A binder for this site on the Gloeobacter protein Gll1984 has to satisfy three kinds of chemistry at once: the backbone hydrogen-bonding groups along a strand edge, the hydrophobic side chains around that strand, and the acidic residues of a nearby helix.

The target sequence is: MDPMQKILAAFDSSETGFAVFREALDLARATGARLLLMHVLSNDEEGSPSLPITFASQLYPSLDDEPLKQYLEHWKAFERRGLELLNERQVQAEAQGVTVETHQASGNPGRKICDLARAQQVDLIVLGRRGRSTLSEVLLGSVSHYVLHHAPCSVYVVHRKARARAAAAETLQNATN

The starting design is a 74-residue minibinder: MSAYEVALLIARVYLALGRPSEVVISAPDPDSPDPRKRKVVVAFVDPDEGTVELYDRNGKLLSRRFPADWLPLR

All structures and outcomes here are model predictions, so experiments might show something different. Each variant carries substitutions in the binder and is compared with the reference, the best design so far, which at first is the starting design.

Pro28 to Glu, in the binder's first strand, ranks lower. The proline rests against target Cys153, whereas the glutamate variant cannot be placed reliably on the target. A flexible, charged side chain is probably a poor replacement for a compact ring that also restrains the backbone.

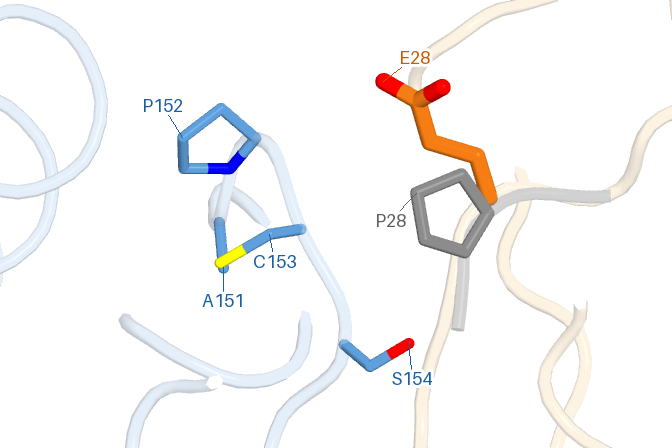
Pro28 to Glu with target Pro152 and Cys153, the old side chain in gray, the new in orange and target residues in blue. Only one of the repeated predictions is pictured each time, with dashes for its possible hydrogen bonds; only those that persist from model to model count as bonds in the text.

Ser26 to Val, in the same strand, is strongly favored by the calculation. Both residues make a backbone hydrogen bond with target Val155, but valine also packs against target Leu148. Its branched, nonpolar side chain suits a strand and probably helps by covering that leucine, although contacts elsewhere also rearrange, including the loss of a salt bridge from binder Glu53 to target Arg165. This variant becomes the reference.

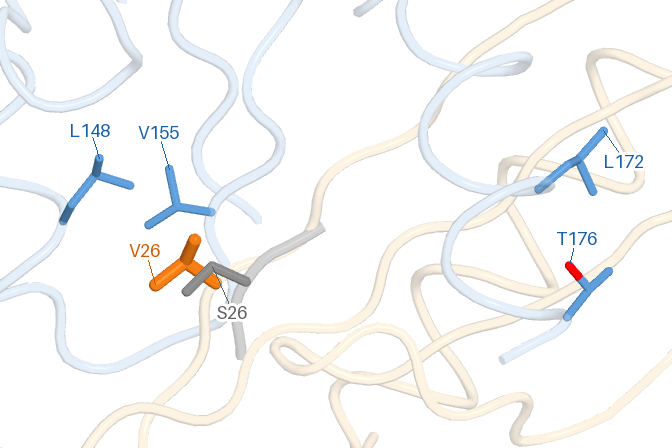
Ser26 to Val, with target Leu148 and Val155.

Ile10 to Val, in the first helix, leaves the ranking essentially unchanged. Either side chain touches target Leu27 and Tyr156, so the extra carbon of isoleucine seems dispensable. The reference keeps Ile10.

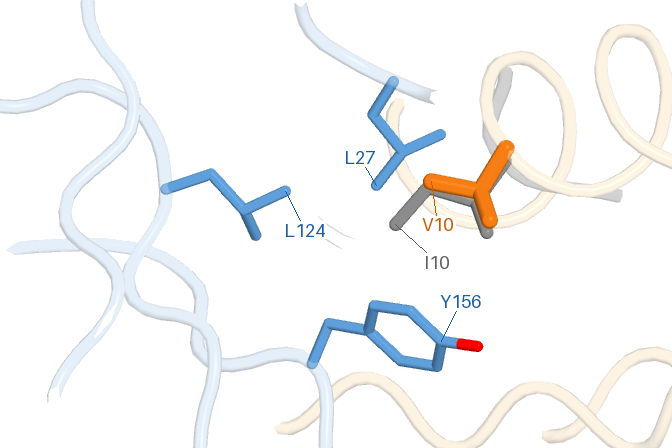
Ile10 to Val, with target Leu27, Leu124 and Tyr156.

Phe44 to Val in the second strand, together with Ala68 to Pro in a loop, ranks about level with the reference. Neither position holds a persistent target contact before or after, which may explain the tolerance. Neither substitution is kept.

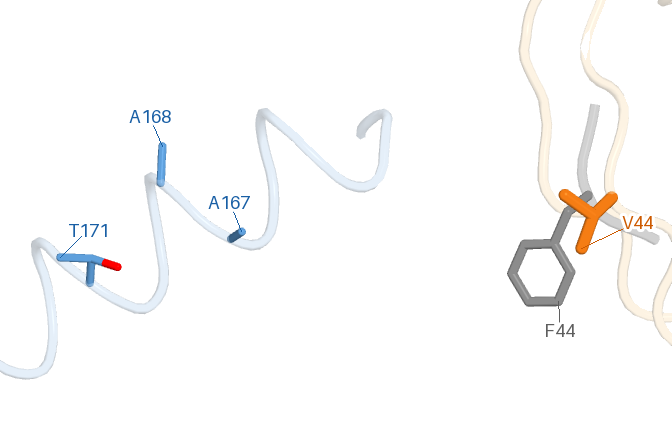
Phe44 to Val, with target Ala167, Ala168 and Thr171.

Met1 to Arg ranks far lower. The terminal methionine only grazes target Asp2, Met4 and Ser154, while arginine hydrogen-bonds to the backbone of that aspartate, and binder Ile10 gains a contact with target Leu124. These contacts do not explain the drop.

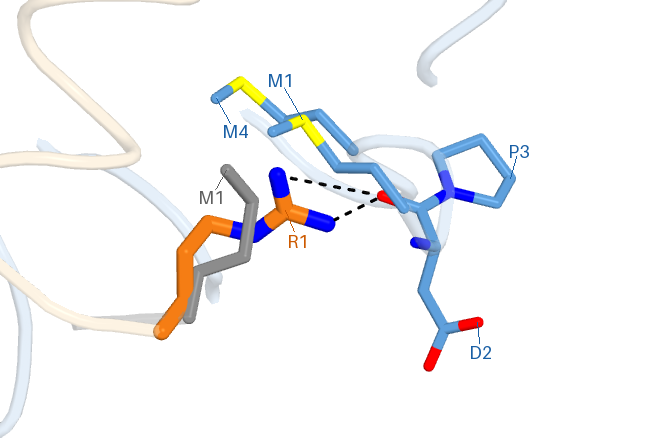
Binder Met1 to Arg, with target Asp2 and Met4.

Combining Leu9 to Ser in the first helix with Arg38 to Leu in the second strand is strongly disfavored. Leu9 lies against target Met4 and Thr31, and Arg38 hydrogen-bonds to the backbone of target His149 and Ala151. The variant has no dependable predicted binding mode. Serine gives up hydrophobic surface and a leucine side chain cannot donate hydrogen bonds, so either or both could be responsible.

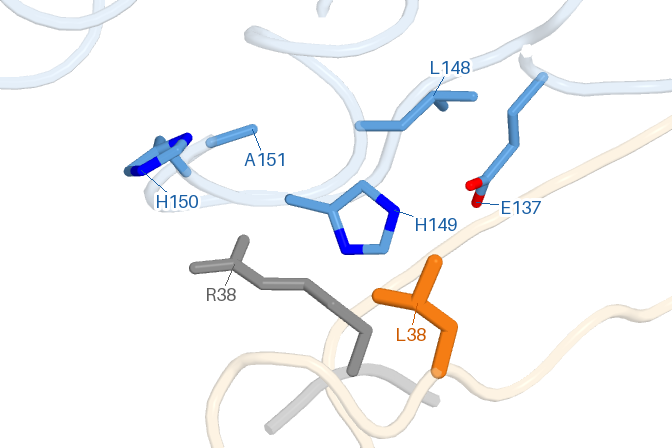
Arg38 to Leu, with target His149, His150 and Ala151.

Ala27 to Leu, paired with Phe44 to Tyr, falls far below the reference. Ala27, in the first strand, sits against target Ser154, while Phe44 has no lasting partner. With both replaced, the binder's placement becomes uncertain. Crowding at position 27 is plausible, but this pair cannot separate the two effects.

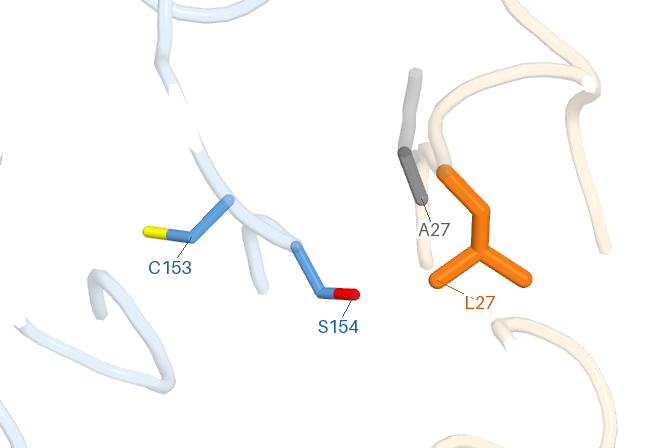
Ala27 to Leu, with target Cys153 and Ser154.

Leu17 to Tyr in the first helix, with Glu22 to Lys in the first strand, also ranks far lower. Position 17 contacts target Asp26 either way. Position 22 trades glancing contacts with target His159 and Arg163 for an equally faint one with target Thr171. Reversing a charge near a basic stretch of the target may be costly, as may the larger ring, but the contacts show no clear cause.

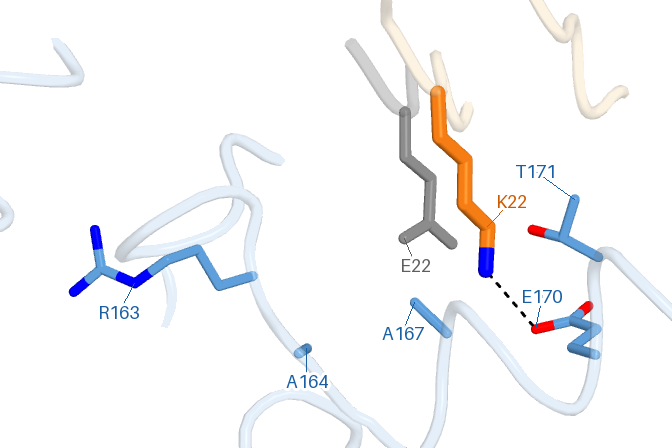
Glu22 to Lys, with target Arg163 and Thr171.

Val26 to Tyr is disfavored by the calculation. Tyrosine keeps the contact with target Leu148 and the backbone bond to target Val155, and it also reaches target Val157. However, binder Val24 loses its backbone hydrogen bond to that same Val157. The ring seems to gain its extra packing at the expense of strand pairing.

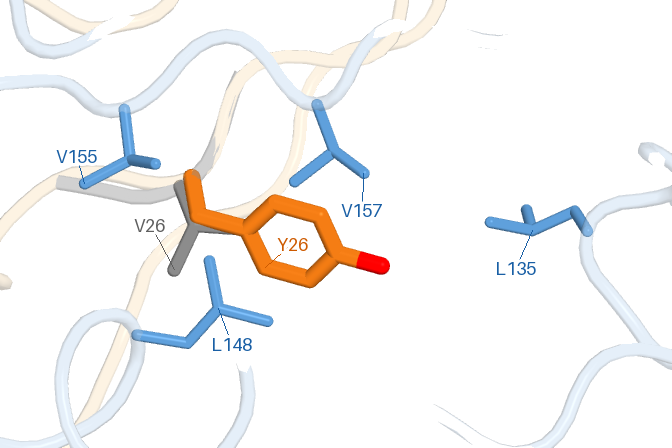
Val26 to Tyr, with target Leu148, Val155 and Val157.

With Ala27 to Glu, the design ranks far lower. The alanine methyl fits against target Ser154, and with glutamate no convincing arrangement of the complex emerges. This substitution stands alone, and together with the earlier leucine variant it suggests there is little room here for a larger side chain, charged or not.

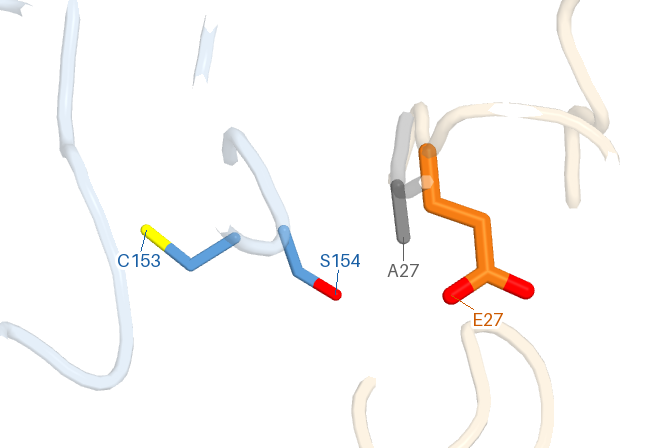
Ala27 to Glu, with target Cys153 and Ser154.

Val26 to Ser plus Phe44 to Tyr is strongly disfavored. Serine keeps the backbone bond to target Val155 but gives up the packing against target Leu148, while Tyr44 picks up target Ala164 and Ala169. The binder shifts, and its Tyr14 loses a hydrogen bond to target Tyr156. The earlier comparison of serine and valine makes position 26 the likely cause, though tyrosine's own effect is unknown.

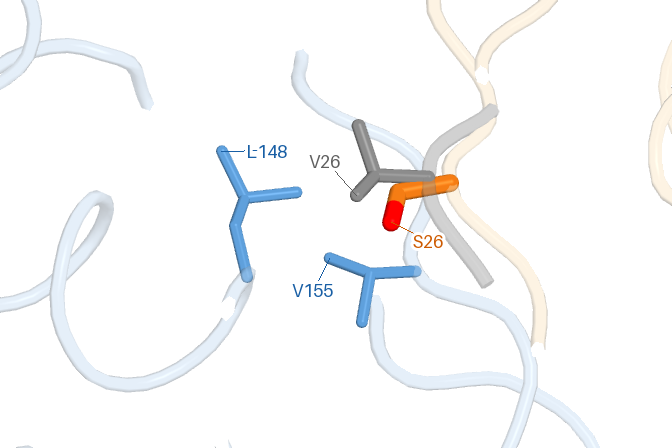
Val26 to Ser, with target Leu148 and Val155.

Glu22 to Asp ranks lower. The shorter acid lies against target Ala162 instead of brushing target His159 and Arg163, and binder Val40 gains a contact with target Leu172. The contacts offer no obvious reason, although aspartate's weaker preference for strands may matter.

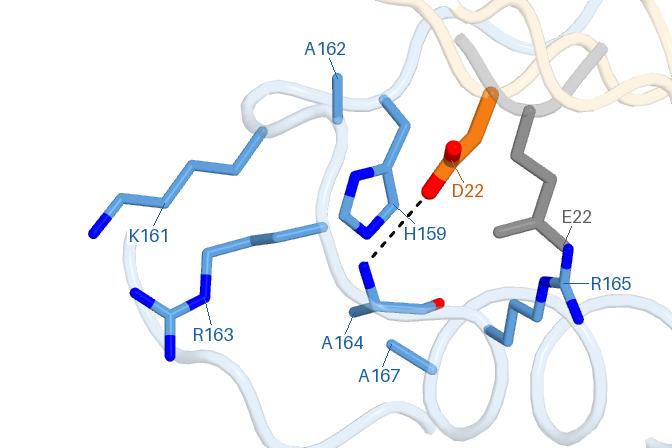
Glu22 to Asp, with target His159, Ala162 and Arg163.

Changing Val6 to Leu, in the first helix, sends the ranking far lower. Valine contacts target Ser154, whereas leucine meets target Leu124. The binder moves, and its Leu9 comes away from target Met4. The longer side chain probably keeps the helix from seating as before.

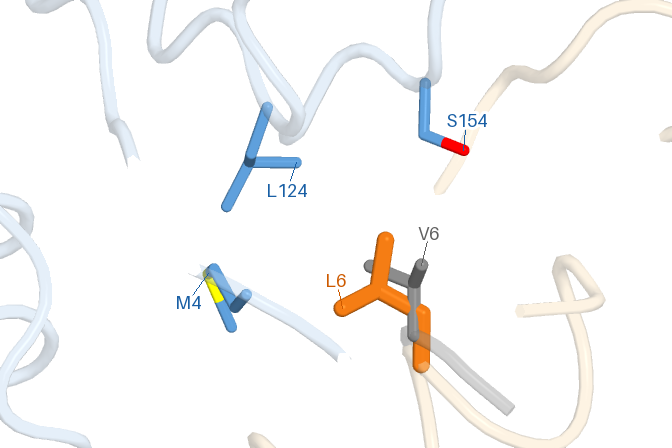
Val6 to Leu, with target Met4, Leu124 and Ser154.

Arg19 to Ser, in the loop after that helix, is heavily disfavored. Arginine forms salt bridges with target Glu23 and Asp26, while serine only skims target Arg165. The binder changes position, and its Arg36 gains a hydrogen bond to target His150, which apparently cannot replace the lost charge pairing.

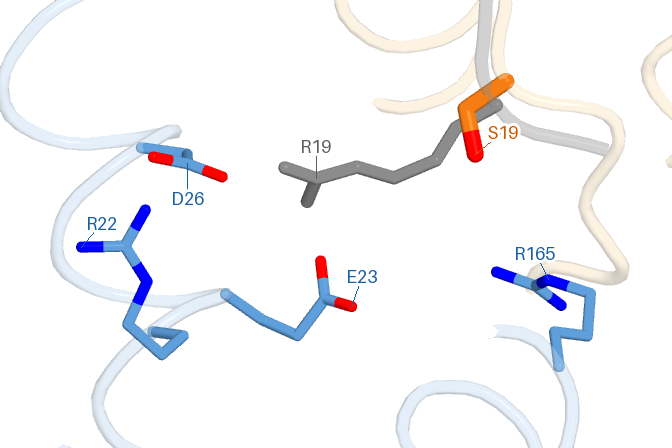
Arg19 to Ser, with target Glu23, Asp26 and Arg165.

Ser21 to Ala in the first strand, with Tyr55 to Arg in the third, ranks higher. Neither position engages the target consistently before or after, so direct contacts do not account for the gain. An effect on the binder's own fold or charge is possible, but neither substitution can be credited alone. Both enter the new reference.

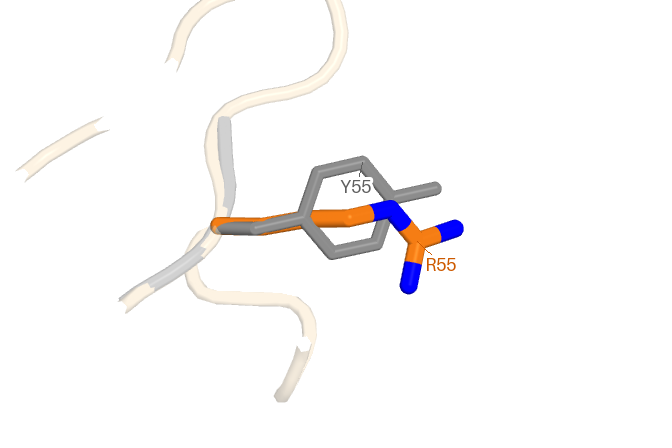
Tyr55 to Arg, with the old binder laid onto the new pose and no target residue close enough to draw.

Arg19 to Asn and Arg36 to Ser, both in loops, together rank lower than this reference. Asn19 loses the salt bridges to target Glu23 and Asp26 and finds no stable partner. Position 36 stays marginal, lightly touching target His149 and His150 as arginine and only the former as serine. The lost salt bridges are the likelier cause, in line with the Ser19 variant, though position 36 may contribute.

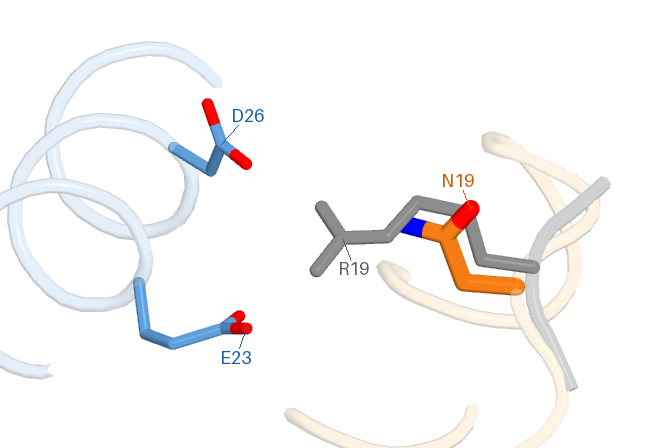
Arg19 to Asn, with target Glu23 and Asp26.

The best design overall carries Ser26 to Val, Ser21 to Ala and Tyr55 to Arg. It ranks far higher than the start, and its interface is predicted with confidence.

Its sequence is: MSAYEVALLIARVYLALGRPAEVVIVAPDPDSPDPRKRKVVVAFVDPDEGTVELRDRNGKLLSRRFPADWLPLR

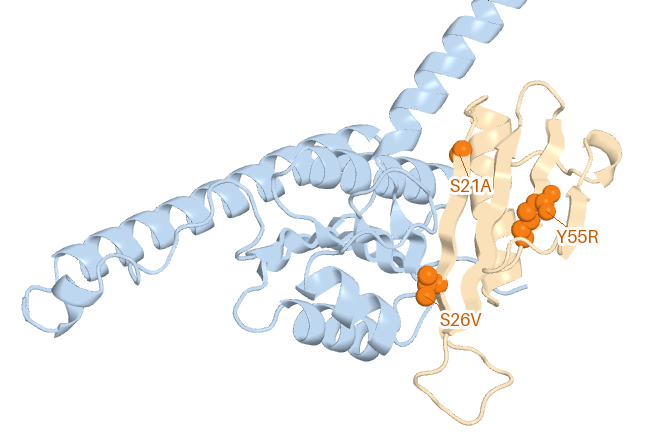
The final complex, with the target in pale blue, the binder in pale orange and side chains that differ from the start as orange spheres.

For this target, the predictions favor a binder strand that pairs through the backbone of positions 24 and 26 with target Val157 and Val155. Along that strand they prefer a compact hydrophobic residue at 26 to cover target Leu148, a small one at 27 against target Ser154, and proline at 28 beside target Pro152 and Cys153.

In the modelled complex, the binder helix supplies aliphatic side chains at 6, 9, 10 and 13 to the surface formed by target Met4, Leu27, Ala30, Ser154 and Tyr156, with valine preferred to leucine at 6 and either valine or isoleucine accepted at 10. Binder Tyr14 hydrogen-bonds to target Glu23 and Tyr156. Two binder arginines complete the interface, Arg19 pairing with the acids of the target helix and Arg38 with the target backbone at His149 and Ala151.

The predictions argue against extra bulk at binder positions 6, 26 and 27, glutamate at 27 or 28, shortening Glu22, and removing the positive charge at 19. A new contact is a poor bargain in these models when it disturbs the strand pairing or displaces the helix.